# Binder design against a Colwelliaceae winged helix-turn-helix domain-containing protein

Target sequence: MSLQRHKGKQQVTVMGSLSICKGSRQVKVDKQEVNLTSLEFNLLTLLMKHSPELLPRASIIKQLFHGAEHKQQVINIHISNLRKKLQHYSSGLSIQAMRGQGYYLVVEKSPL

Starting binder sequence: ERLRELWRLRDRVADRLEADGDEEAYTSFEYAMASDEGLEAFVPDAPDGEEEYERVRRFMQTPEFQRRAREMKRRYAQ

This is the structural model for those sequences.
């Protein structure tokens, strides 16, 4: 049962212009550091994990809010702010909504 | 640049409100600050830290802030 090595690990996940180091919680878009709230970072991590599949709204509530009802009402704001922060640095990243169902991350390829 | 500074201020205050457990203030702040338009009106002339946070909390008590929070809630409650 040794599927992963943990020594000196950098958990850097790269998806197009987006990179995330989970250990440091550092996010970069087109090699520029992007500051996210804790919720935005966790949200982005889930979106990347489910990409290209839909991240259901129920999953967001269950995994990120832990029953914190006050945050349910502002999910669309957190998504909107995260989307704006990513797109500020890269036109190839977007977060799309499926009305009433959830969200998914779109990473468009560079023409090159 | 300037927009990223405004976002950082918004993020700092939101994190503090959440940590303080003030759910109503957190929700109201999140709605009011959802739009980048006019964010500069909510930036206090104070260094980061306790003075910055207290000035923002004081501004949140004003009718101007409350009207904006209601307007943004209507916009984003779809």
């Amino acid at each position: 049962m040794s599927l992963q090595r943990h020594k000196g690990k950098q958990q850097v996940t790269v998806m197009g212009s987006l990179s995330i180091c989970k250990g440091s919680r550092q996010v970069k878009v087109d090699k520029q550091e992007v500051n996210l709230t804790s919720l935005e970072f966790n949200l982005l991590t889930l979106l990347m994990k489910h990409s290209p599949e839909l991240l259901p709204r129920a999953s967001i509530i269950k995994q990120l809010f832990h029953g914190a009802e006050h945050k349910q009402q502002v999910i669309n704001i957190h998504i909107s702010n995260l989307r704006k922060k990513l797109q500020h640095y890269s036109s190839g990243l977007s977060i799309q909504a499926m009305r009433g169902q959830g969200y998914y991350l779109v990473v468009e390829k560079s023409p090159l | 640049e300037r927009l990223r500074e405004l976002w950082r201020l918004r993020d700092r205050v939101a994190d503090r409100l959440e940590a303080d457990g003030d759910e109503e203030a957190y929700t109201s702040f999140e709605y009011a600050m959802a739009s980048d338009e006019g964010l500069e009106a909510f930036v206090p002339d104070a260094p980061d830290g306790e003075e910055e946070y207290e000035r923002v909390r004081r501004f949140m008590q004003t009718p101007e802030f409350q009207r904006r929070a209601r307007e943004m809630k209507r916009r984003y409650a779809q």

All structures and effects on binding described here were computed, and none was tested experimentally.

## Mutant 1

The binder received D to S at position 11, E to D at position 23 and A to R at position 34. D11 had touched target T37 and formed a salt bridge with K85, close to the like-charged E40. E23 had rested against target H70, and A34 against target I77, with its backbone hydrogen-bonded to K84.

Together, the replacements were predicted to hurt binding severely. No reliable complex emerged, though a lost salt bridge and crowding at position 34 were plausible causes. The starting binder remained the working design.

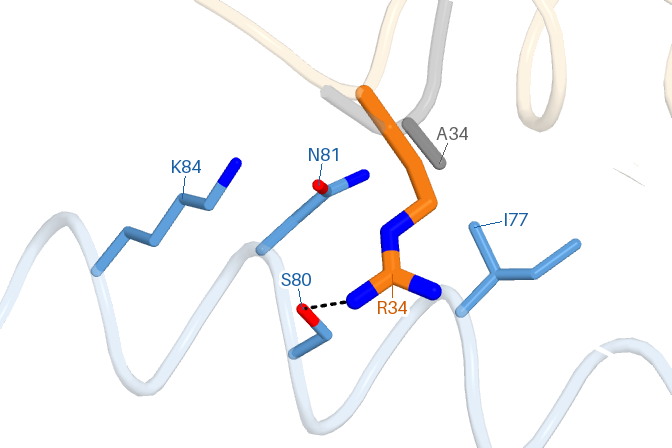
A to R at binder position 34 near target I77, S80, N81 and K84, with the old side chain gray, the new one orange and target residues blue. These views use one predicted model apiece and draw its polar contacts as dashes; the text counts only contacts that most of the models share.

## Mutant 2

The replacements were E to H at position 23, beside target H70, and D to Y at position 36, where the aspartate had formed a salt bridge with target K84.

Binding was expected to fall, and both were dropped. The binder's placement was uncertain, but tyrosine's lack of a charge to pair with lysine may have contributed.

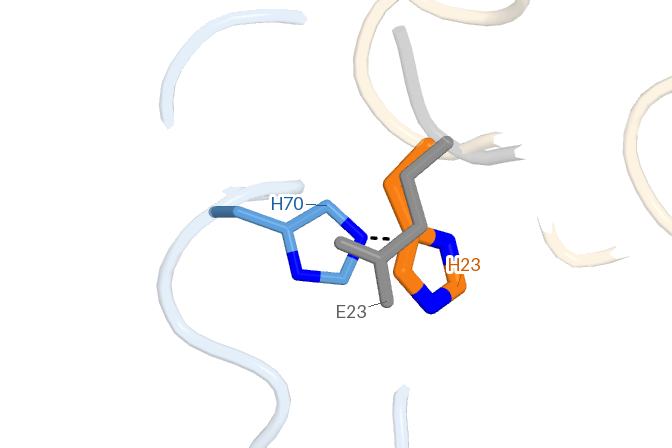
E to H at binder position 23 beside target H70.

## Mutant 3

This mutant combined D to N at position 15 with Y to D at position 76. D15 had made no consistent contact. Y76 had lain against target I77, its backbone hydrogen-bonded to target N76.

The modeled complex was destabilized and had no dependable arrangement, so neither replacement was kept. A charged aspartate was probably a poor neighbor for the nonpolar isoleucine.

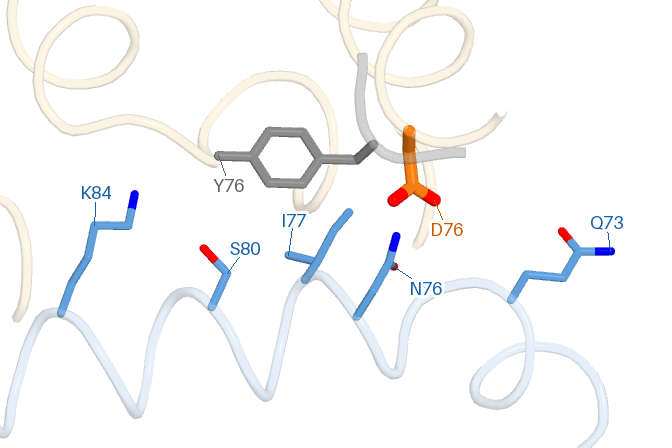
Y to D at binder position 76, overlaid on the earlier pose, with target Q73, N76, I77, S80 and K84.

## Mutant 4

The sole replacement was E to D at position 23, which had contacted target H70.

It was predicted to lower affinity and was discarded. The pose was unresolved, but since the charge was unchanged, the shorter side chain probably fitted less well.

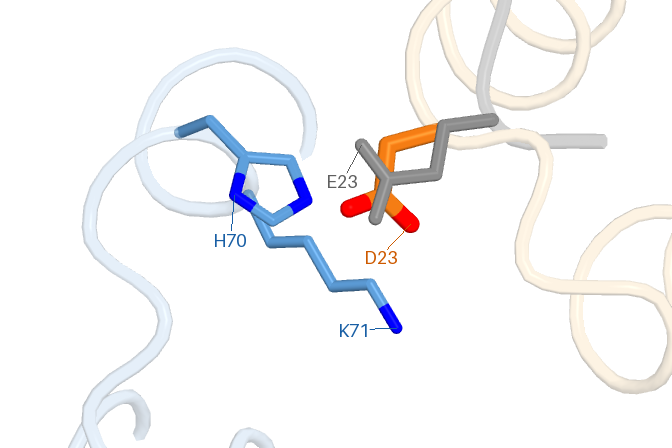
E to D at binder position 23 near target H70 and K71.

## Mutant 5

A to Y at position 34 accompanied Y to D at position 76. Both original residues had touched target I77.

The pair produced much looser predicted binding than the working design, gave no credible pose and was rejected. The drop exceeded that of mutant 3, which shared D76, hinting that position 34 had little room for a ring.

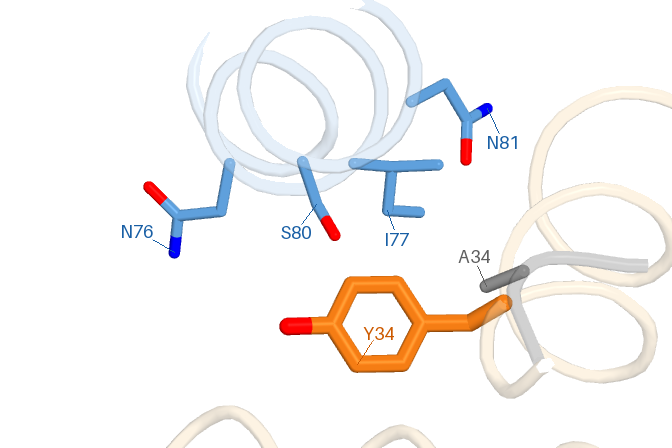
A to Y at binder position 34 near target N76, I77, S80 and N81.

## Mutant 6

The binder received W to K at position 7 and E to D at position 18. W7 had lain across target K84, K85 and H88, while E18 had formed a salt bridge with target K71.

The combination hurt predicted binding badly and was abandoned. With no trustworthy pose, the cause could only be inferred: lysine swapped a broad ring for a positive charge beside two target lysines, and aspartate may have fallen short of K71.

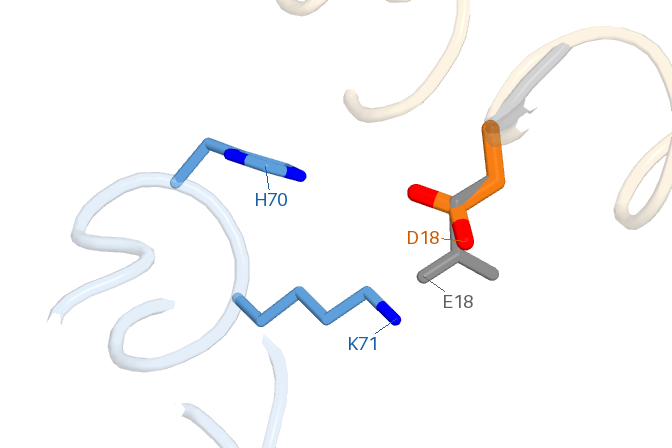
E to D at binder position 18, overlaid on the earlier pose, with target H70 and K71.

## Mutant 7

The replacements were Y to T at position 76, next to target I77, and Q to N at position 78, which had only grazed target N76 and R99.

The model expected binding to fall and could not place the binder reliably, so the working design stood. The small threonine may have covered too little of I77.

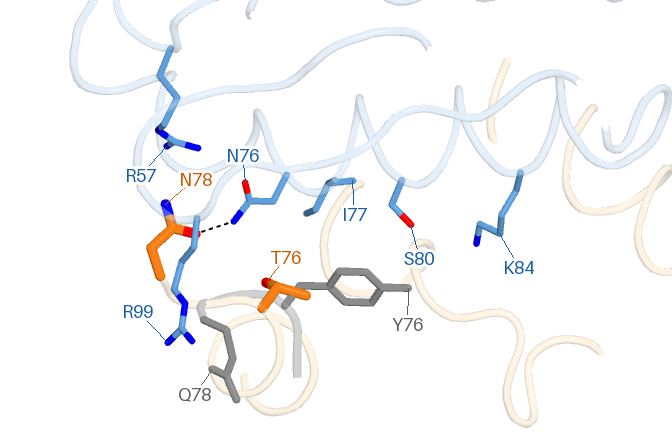
Y to T at binder position 76 and Q to N at position 78, with target R57, N76, I77, S80, K84 and R99.

## Mutant 8

This mutant paired E to K at position 23 with E to Q at position 30. E23 had contacted target H70, and E30 had merely brushed target I77, H78 and N81.

The modeled complex was stabilized, and this became the working design. K23 still touched target H70, Q30 settled against target V74, and binder D36 gained packing with target K84. Lysine's long chain may have preserved the H70 contact while neutral glutamine better suited a nonpolar patch, but neither was tested alone.

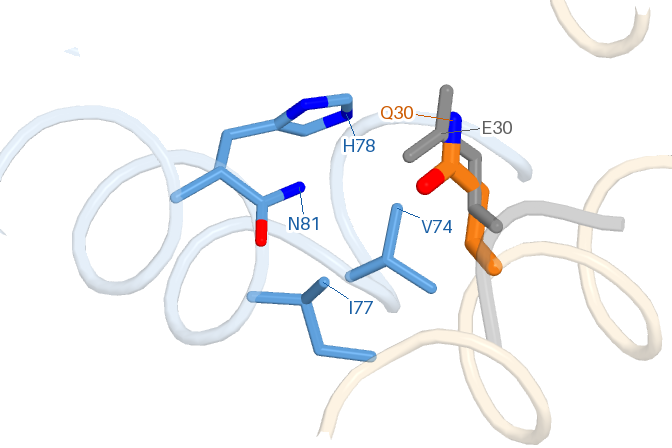
E to Q at binder position 30 near target V74, I77, H78 and N81.

## Mutant 9

The binder received R to F at position 4, Y to R at position 26 and D to I at position 36. R4 had touched target H88 and hydrogen-bonded to Y89. Y26 had lain against target H70 and K71 and hydrogen-bonded to H78, while D36 had paired with target K84.

The mutant was predicted to be strongly affinity-lowering and was dropped. Its pose was unclear. Phenylalanine and isoleucine could not supply the former polar bonds, and arginine may have been repelled by target K71.

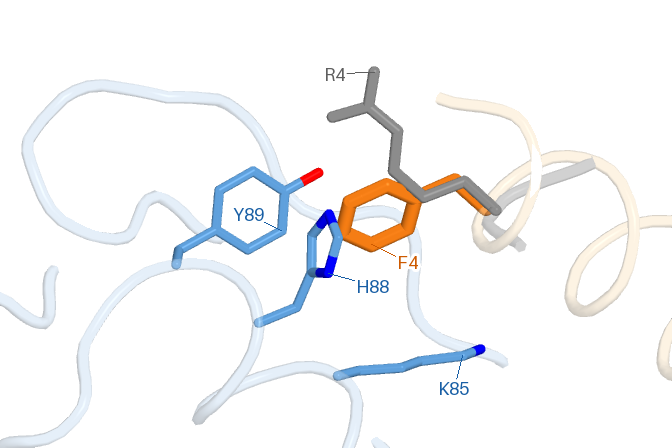
R to F at binder position 4, overlaid on the earlier pose, with target K85, H88 and Y89.

## Mutant 10

The single replacement was R to E at position 4, which had contacted target H88 and Y89.

It produced tighter predicted binding and joined the working design. E4 kept the H88 packing and Y89 hydrogen bond, while binder D36 lost its packing with target K84. These contacts did not explain the gain, but a negative charge may have better complemented the target helix bearing K84 and K85.

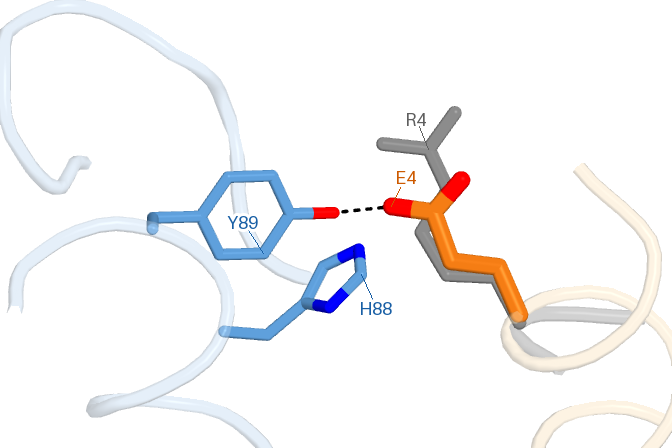
R to E at binder position 4 beside target H88 and Y89.

## Mutant 11

The replacements were E to D at position 1, T to V at position 27 and Y to L at position 76. E1 had scarcely reached target H88, and T27 had only skimmed target H70, Q73 and V74. Y76 had contacted target N76 and I77.

The set helped predicted binding and was carried forward. D1 hydrogen-bonded to target H88, and V27 nestled against target H70 and Q73. L76 retained I77 but lost the backbone bond to N76. The new contacts may have outweighed that loss, although no replacement could be credited individually.

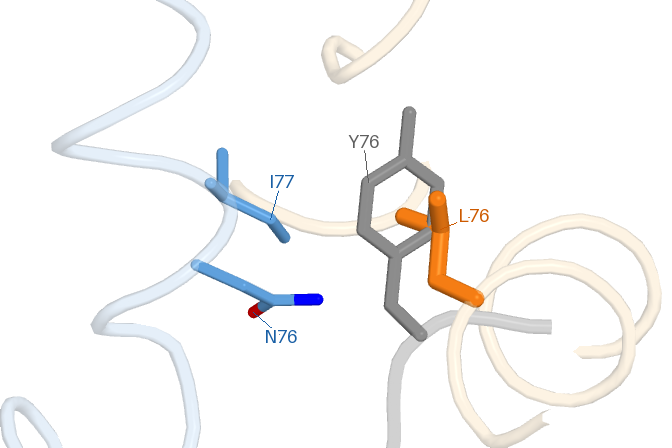
Y to L at binder position 76 near target N76 and I77.

## Mutant 12

D to E at position 15, which had no lasting target contact, accompanied Q to H at position 30, which had touched target V74.

Binding was expected to rise, and both entered the working design. E15 still made no stable contact, whereas H30 lay against target V74, I77 and H78. The ring's broader coverage was the likelier cause, though it was not isolated.

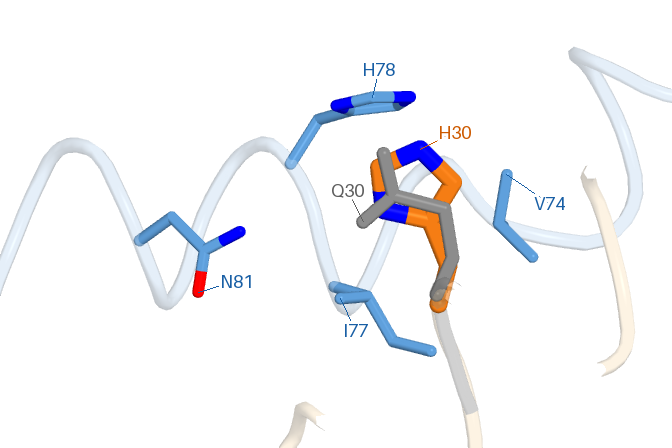
Q to H at binder position 30 near target V74, I77, H78 and N81.

## Mutant 13

The binder received R to Q at position 10 and E to G at position 18. R10 had touched and hydrogen-bonded to target N81, despite the like-charged K85 nearby. E18 had a hydrogen bond to target H70 and a salt bridge with K71.

The modeled complex was greatly destabilized, with no well-defined pose, and the pair was discarded. Glycine could make neither side-chain bond and may have loosened the first helix, while glutamine may have missed target N81.

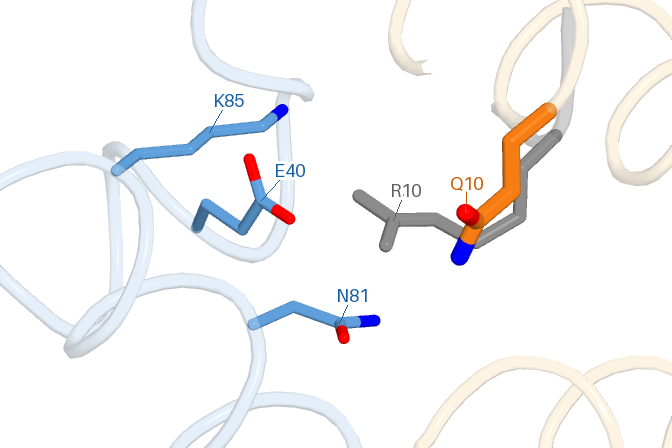
R to Q at binder position 10 near target E40, N81 and K85.

## Mutant 14

The only replacement was Q to M at position 78, whose backbone had hydrogen-bonded to target R99.

It was predicted to roughly preserve affinity and was not adopted. M78 held no regular contact, but the backbone of binder L76 gained a hydrogen bond to target N76, possibly offsetting the loss.

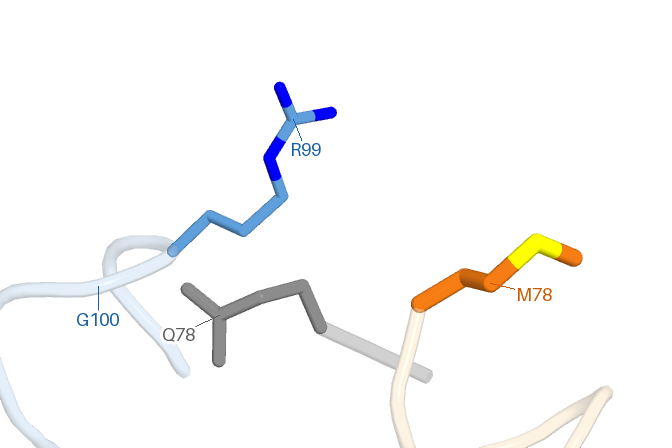
Q to M at binder position 78 near target R99 and G100.

## Mutant 15

This mutant combined E to R at position 4, D to N at position 11 and K to D at position 23. E4 had engaged target H88 and Y89, D11 target T37 and K85, and K23 target H70.

Predicted binding was far looser, so the working design was retained. R4 and N11 had no persistent contacts, although D23 touched and hydrogen-bonded to target H70. Removing two negative charges facing a lysine-bearing target helix probably weakened the hold of the binder's first helix.

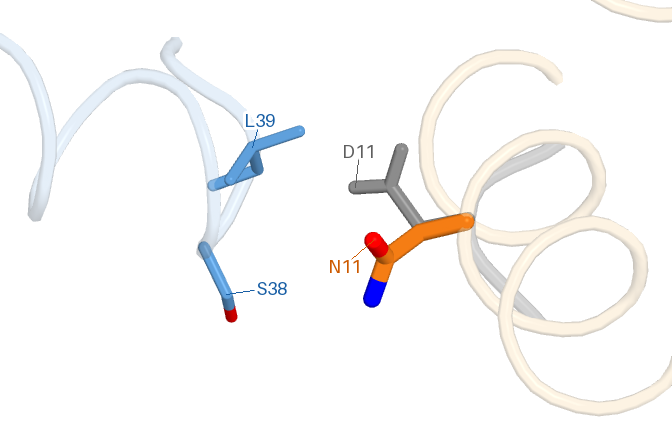
D to N at binder position 11, with the old binder overlaid on the new pose, near target S38 and L39.

## Mutant 16

The replacements were E to G at position 18, Y to F at position 26 and D to R at position 36. E18 and D36 had formed salt bridges with target K71 and K84, respectively. Y26 had contacted target H70, K71 and H78.

The combination hurt predicted binding sharply and was rejected. G18 and R36 no longer engaged the target. F26 stayed against target H70 and K71 but lacked the hydroxyl to bond with H78, and binder V27 lost its packing with target Q73. The loss of both salt bridges probably contributed.

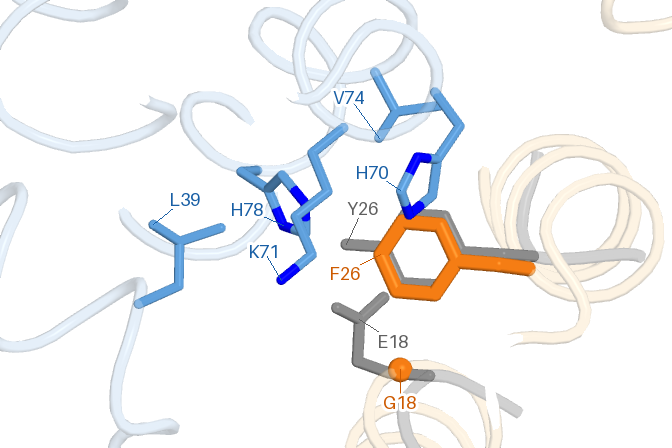
Y to F at binder position 26 and E to G at position 18, with target L39, H70, K71, V74 and H78.

## Final design and target preferences

Mutant 12 was the best design overall. It carried the replacements accumulated from mutants 8, 10, 11 and 12, had a confidently modeled interface and was predicted to bind far better than the starting binder.

Final binder sequence: DRLEELWRLRDRVAERLEADGDKEAYVSFHYAMASDEGLEAFVPDAPDGEEEYERVRRFMQTPEFQRRAREMKRRLAQ

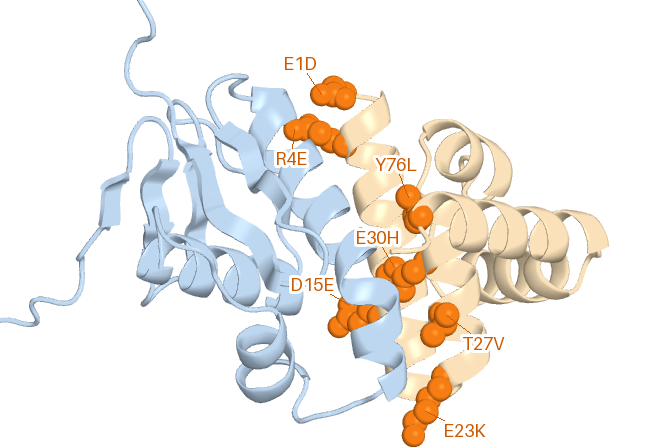
The final complex, with the target pale blue, the binder pale orange and side chains that differ from the start as orange spheres.

The predictions favored acidic binder residues facing the target's lysines and the adjoining helix end: D11 for K85, E18 for K71, D36 for K84, and D1 and E4 near H88 and Y89. They also favored keeping the broad ring of binder W7 over target K84, K85 and H88, and binder R10 as a hydrogen-bond partner for target N81.

Around target V74 and I77, the preferred designs offered rings or nonpolar side chains at binder H30, Y31 and L76, with a small residue at A34. Target H70 was covered by the long K23, the nonpolar V27 and the aromatic Y26, which also hydrogen-bonded to target H78.

The predictions disfavored designs that removed the salt bridges, put positive charges at binder positions 4, 7, 26 or 36, enlarged position 34, shortened position 23 to aspartate, or made position 76 small and polar. Only the preferences for glutamate over arginine at position 4 and over aspartate at position 23 came from single replacements; the rest were inferred from modeled contacts and combined changes.